Q: The target is Coiled-coil-helix-coiled-coil-helix domain-containing protein 7 from Polyphaga, possibly just one domain: MKNKDAETLNPCLKEQEQTYKCFHENNFDKDACQLHIENYKTCKAFWNSVRSDRRRKGIYPLLPPVEEREHIKKEYLQAK

The starting nanobody, numbered sequentially: EVQLVESGGGLVQAGGSLRLSCVASGINASLDFMAWYRQPPGNERDWVATILGLETYYADSVKGRFTVSRDNAKNTLYLQMNSLEPEDTATYYCWDGFKDIWGQGTLVTVSS

Here is the predicted structure of the unmutated complex.
Amino acid sequence: MKNKDAETLNPCLKEQEQTYKCFHENNFDKDACQLHIENYKTCKAFWNSVRSDRRRKGIYPLLPPVEEREHIKKEYLQAK
Amino acid sequence: EVQLVESGGGLVQAGGSLRLSCVASGINASLDFMAWYRQPPGNERDWVATILGLETYYADSVKGRFTVSRDNAKNTLYLQMNSLEPEDTATYYCWDGFKDIWGQGTLVTVSS
């Protein structure tokens, strides 16, 4: 079940998995995992902003293909 | 400005079932990272279940008996609790993992 489809739909899959791993290792103590939670939250916010920008510009698909994500990420972060 | 309100608690006999609800309201409310915790009387708060993205996770003590789910159209997180035991007696809280906020809790009492 872990395959290209999961990565295609979730640009933050690694950040989500790291958050899970931290919780499992720390008996689900939320305070122990704040860095992972913030990293996952930041990742989701970034890609949501990318989707919103692409919607405004009429660029399809709204979520970039997996192959383009590193390039697009660099472009958006440099534009800041 | 996001608020969580739990409901559905009450008194139930051992072996019974309850479904708890947690309604999230406010701007940018999201159910993508939510959890249930419980605090038995006189004890520390324990983790019960988490929903994170498309994945669900359960404490060993509730696995197979409890099911967490969500209805995004209603901004509501659910905890279906089956085969309840007196040890499940606690105040149940929902938690928004991204905003680090808690509901006020709903009391579940399981009598033998």

All structures and outcomes here are model predictions, not experimental measurements.

What does G53T+E55R do in the binder's CDR2?

A: It is predicted to be beneficial and becomes the current lead. Glycine barely reaches the target, whereas T53 packs against its N10 and hydrogen-bonds to Q16 and K44. R55, like the glutamate, makes only glancing contact. Binder L54 gains target L9, while binder D32 loses its salt bridge to K44. Neither change can be credited alone.

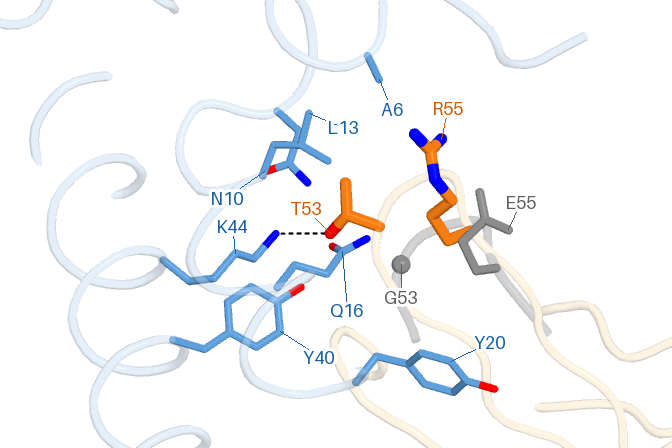
G53T+E55R near target N10, Q16 and K44, with old side chains gray, new ones orange and target residues blue. Only one of the repeated predictions is pictured each time, with dashes for its possible hydrogen bonds; a bond that most other predictions lack is treated as absent in the text.

Q: What about T53D+Y57K, also in CDR2?

A: The calculation disfavors it and finds no reliable pose. Charges replace both the hydrogen-bonding threonine and a ring resting on target Y20, and either could be responsible.

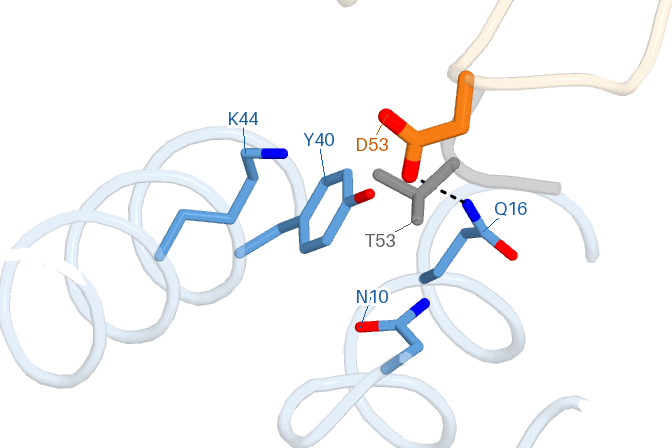
T53D with target N10, Q16, Y40 and K44.

Q: And F33L+T53G, spanning CDR1 and CDR2?

A: This variant is predicted to bind more tightly and takes over as the current lead, keeping R55. The smaller L33 gives up target T19 but retains hydrophobic F23 and I37. Restoring glycine forfeits the threonine's bonds, yet binder D32 regains its salt bridge and binder L52 recovers target Y20. The pair may let the loops settle better.

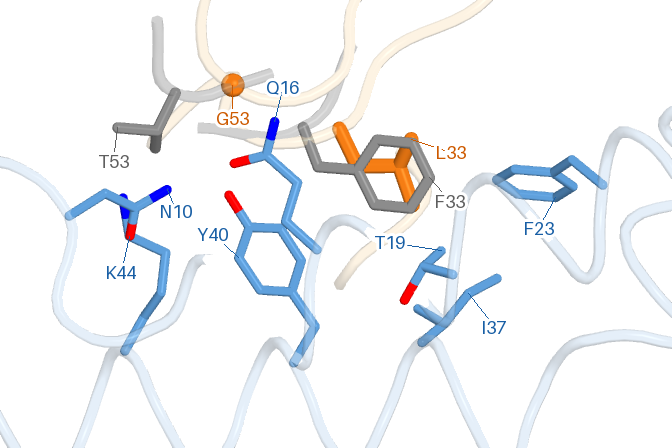
F33L+T53G among target Q16, T19, F23, I37 and Y40.

Q: How does W95Y fare in CDR3?

A: It is predicted to be deleterious. Tryptophan covers target K30 and I37, but the smaller tyrosine reaches only K30, which may explain the cost. Binder Y37 also loses its hydrogen bond to the backbone of target F28.

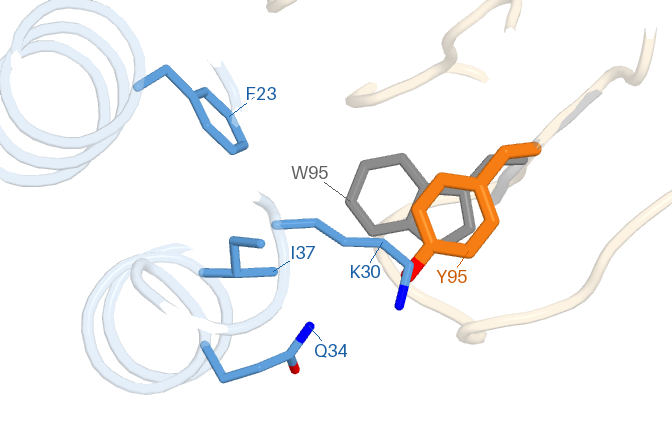
W95Y beside target F23, K30, Q34 and I37.

Q: What happens with L54T in CDR2?

A: The prediction is neutral, so leucine stays. Both side chains merely brush target Q16, suggesting that little depends on this position.

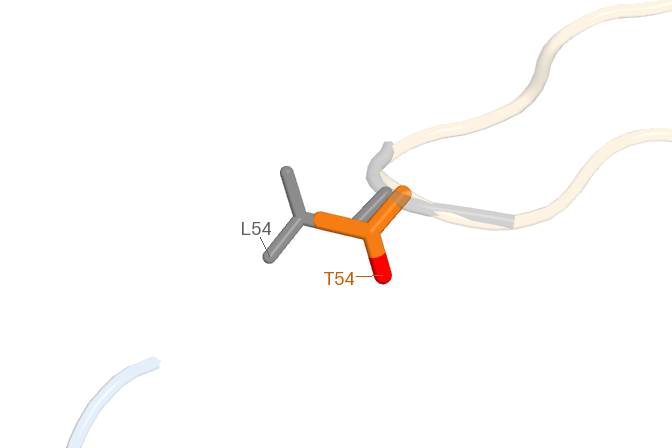
L54T, with no target residue near enough to draw.

Q: And L54Y+Y57Q?

A: Predicted binding is about the same, and the current lead stands. Y54 finds no lasting contact. Q57 still lies against target F28 and trades ring packing on Y20 for a hydrogen bond. Binder R55 gains Y20 while binder W95 loses I37, so gains and losses may cancel.

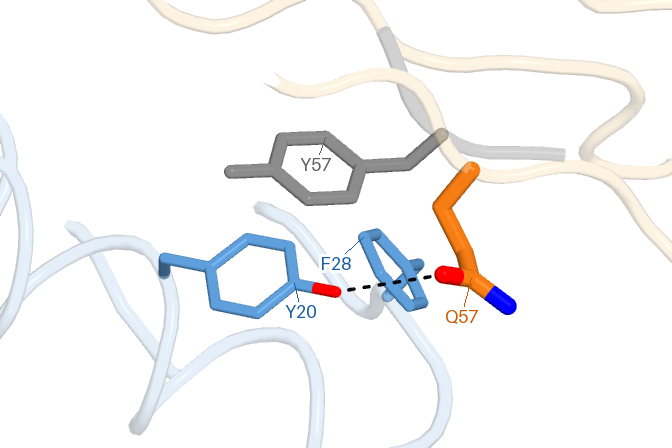
Y57Q with target Y20 and F28.

Q: What does L52V do in CDR2?

A: It is predicted to weaken binding. Leucine nestles among target Q16, T19, Y20 and Y40, whereas valine keeps only Q16. Though also hydrophobic, it seems too short to span this helical surface.

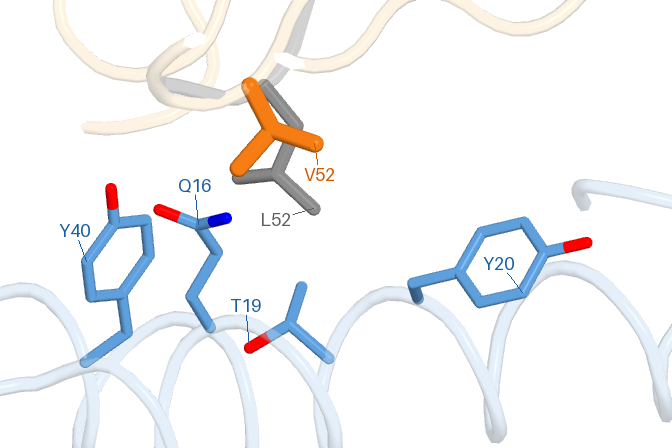
L52V among target Q16, T19, Y20 and Y40.

Q: What about D32G in CDR1?

A: The calculation disfavors it. Aspartate lies against target K44 and pairs with its positive charge, while glycine hardly makes contact. The missing salt bridge is the likely cost.

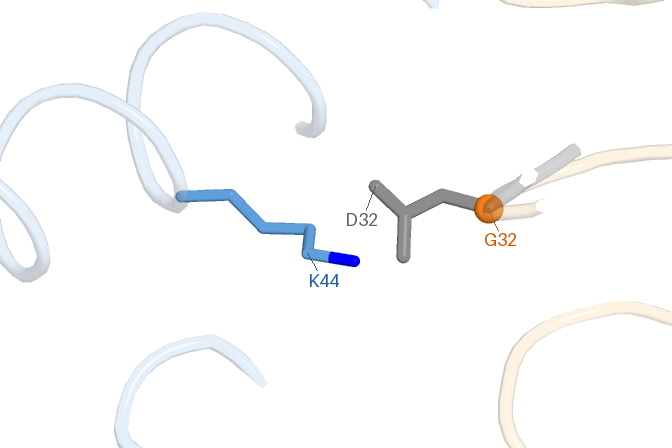
D32G beside target K44.

Q: How does Y57M do?

A: It is favored by the calculation and becomes the current lead. Methionine keeps the tyrosine's contacts with target Y20 and F28 and adds F23, its flexible chain plausibly fitting between the rings. Binder L52 also gains F23, and R55 gains Y20. This seems to outweigh losing binder W95's contact with I37 and binder Y37's hydrogen bond.

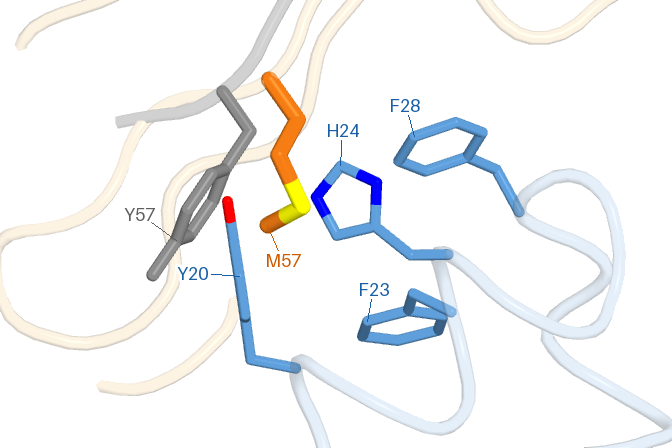
Y57M among target Y20, F23, H24 and F28.

Q: What comes of A29S+W95Y, in CDR1 and CDR3?

A: It is predicted to be neutral and is not kept. Neither residue at binder position 29 engages the target steadily. Y95 packs on target K30 as tryptophan does, and binder Y37 joins it, though binder D100 loses its salt bridge there. Tyrosine may cost less now because W95 already lacks the I37 contact.

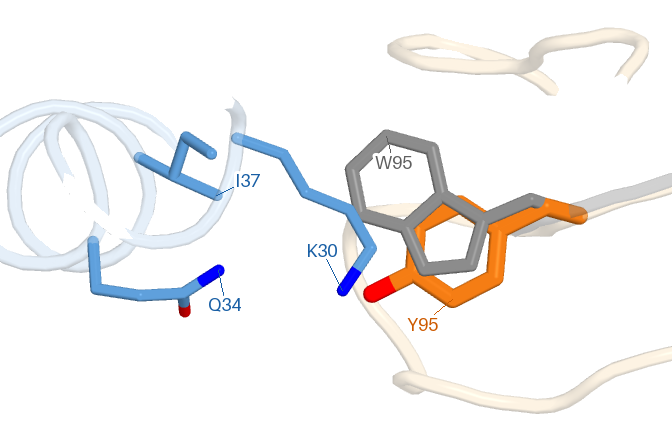
W95Y with target K30, Q34 and I37.

Q: And L33I+G53I?

A: This is predicted to be strongly deleterious, with no dependable pose. Branching near the backbone could spoil position 33's fit against target F23 and I37, or isoleucine could crowd the glycine's spot beside Q16 and Y40. The two effects cannot be separated.

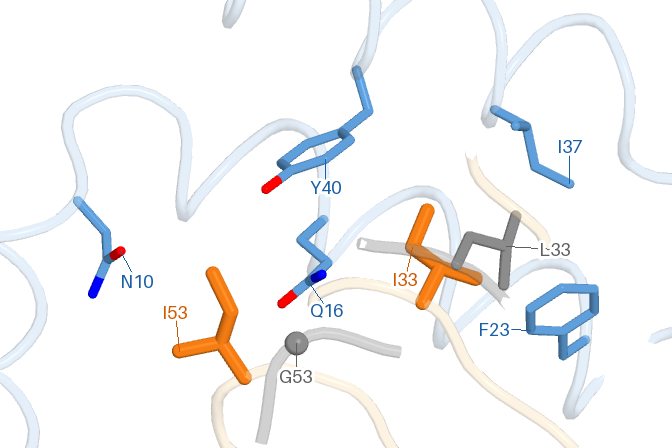
L33I+G53I near target Q16, F23, I37 and Y40.

Q: What about S30N+W95Y?

A: The calculation sees little difference, leaving the current lead in place. Binder position 30, in CDR1, has no stable contact either way. Y95 again holds target K30, with binder Y37 gaining contact and D100 losing its salt bridge. Binder M57 also reaches target H24, with no evident net benefit.

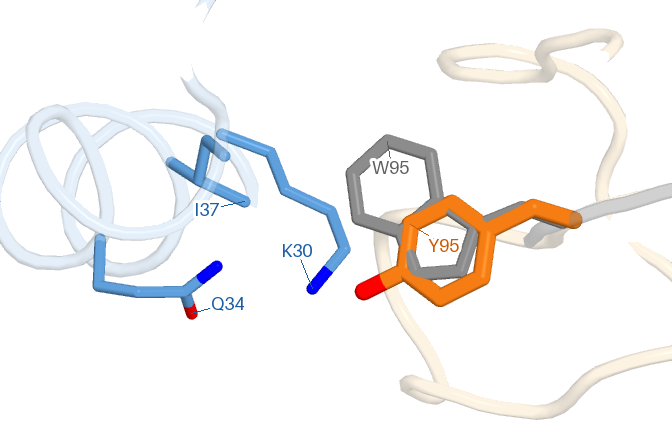
W95Y near target K30, Q34 and I37.

Q: How does D32G+G53K fare?

A: It is predicted to bind far more weakly and cannot be placed confidently. It removes the partner of target K44 and may put a long, positive side chain near that lysine. D32G alone costs less on an earlier lead, suggesting that K53 adds to the damage.

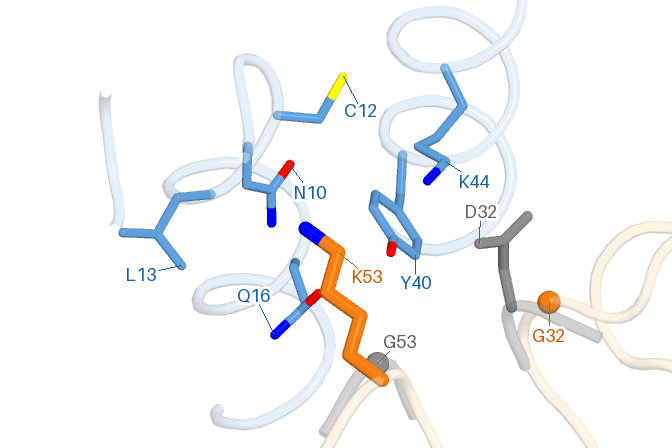
D32G+G53K laid onto the earlier design's pose, near target Q16, Y40 and K44.

Q: What does L33F+W95F do?

A: The calculation disfavors the pair. F33 keeps target F23 and I37 and adds K30, which F95 also still touches. However, binder L52 loses target Q16 and framework W102 loses K30, so the exchanged rings may shift their neighbors unfavorably.

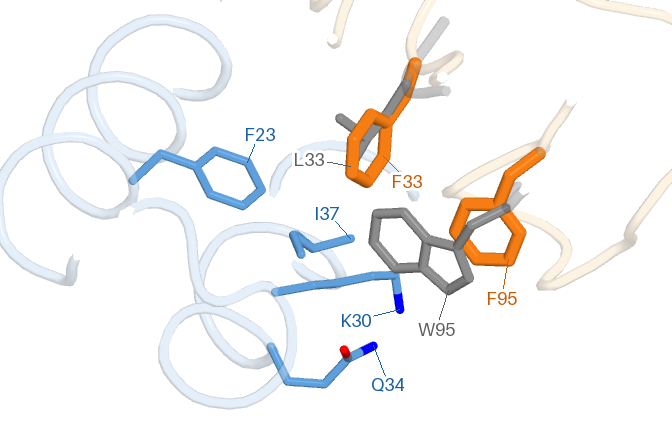
L33F+W95F beside target F23, K30, Q34 and I37.

Q: And W95R+G97V, both in CDR3?

A: Weaker binding is predicted. Arginine still packs on target K30 but brings a like charge close, probably causing repulsion. V97 also meets K30, whereas glycine only grazes I37. Binder F98 gains I37 but loses K44, and W102 loses K30, so charge may not be the only problem.

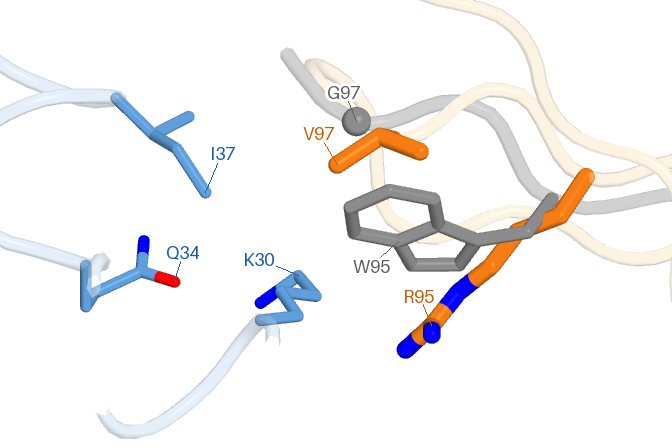
W95R+G97V with target K30, Q34 and I37.

Q: What about D32F+G53L?

A: It is heavily disfavored by the calculation, and the pose is uncertain. Phenylalanine cannot form the salt bridge with target K44, and leucine may be too bulky beside Q16 and Y40.

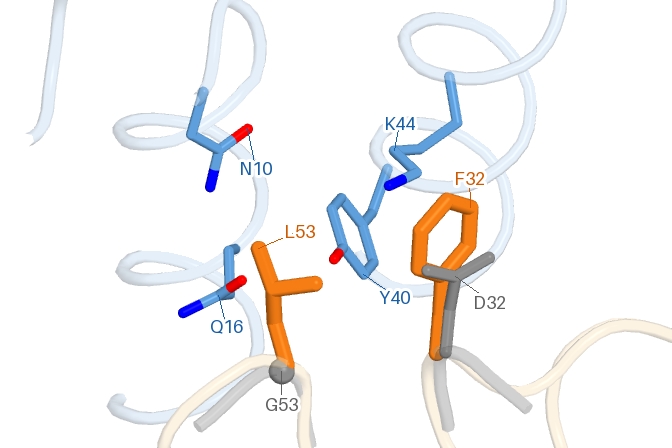
D32F+G53L laid onto the earlier design's pose, with target N10, Q16, Y40 and K44.

Q: Which design is best overall?

A: The one carrying F33L+E55R+Y57M. It is predicted to bind much more tightly than the start, with moderate confidence in its interface: EVQLVESGGGLVQAGGSLRLSCVASGINASLDLMAWYRQPPGNERDWVATILGLRTMYADSVKGRFTVSRDNAKNTLYLQMNSLEPEDTATYYCWDGFKDIWGQGTLVTVSS

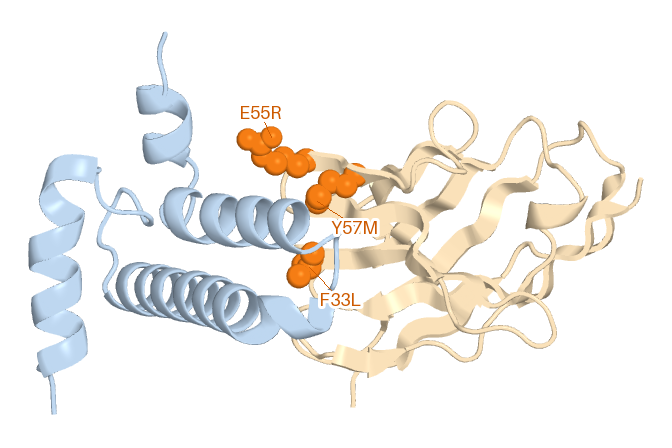
The whole final complex, target pale blue and binder pale orange, with side chains that differ from the start as orange spheres.

Q: What does this target want from a binder?

A: The predictions favor hydrophobic side chains of suitable reach on the target's Y20, F23, F28, I37 and Y40. In the binder, that means leucine over valine at 52 and methionine over tyrosine at 57, supported by L33 and framework W47. Binder F98 lies against target Y40, K41 and K44, while W95 and W102 cover K30. Tyrosine at 95 is at best neutral.

Complementary charges accompany this packing. Binder D32 pairs with target K44, D100 with K30, and R55 with E17, though only D32 is tested alone. Binder positions 29, 30 and 54 appear tolerant.

The predictions argue against removing the acid at 32, and probably against a positive charge near target K30. They also favor keeping binder position 53 small and uncharged: glycine and threonine both appear in favored variants, whereas every variant with aspartate, isoleucine, lysine or leucine there lacks a trustworthy pose, though always alongside a second change.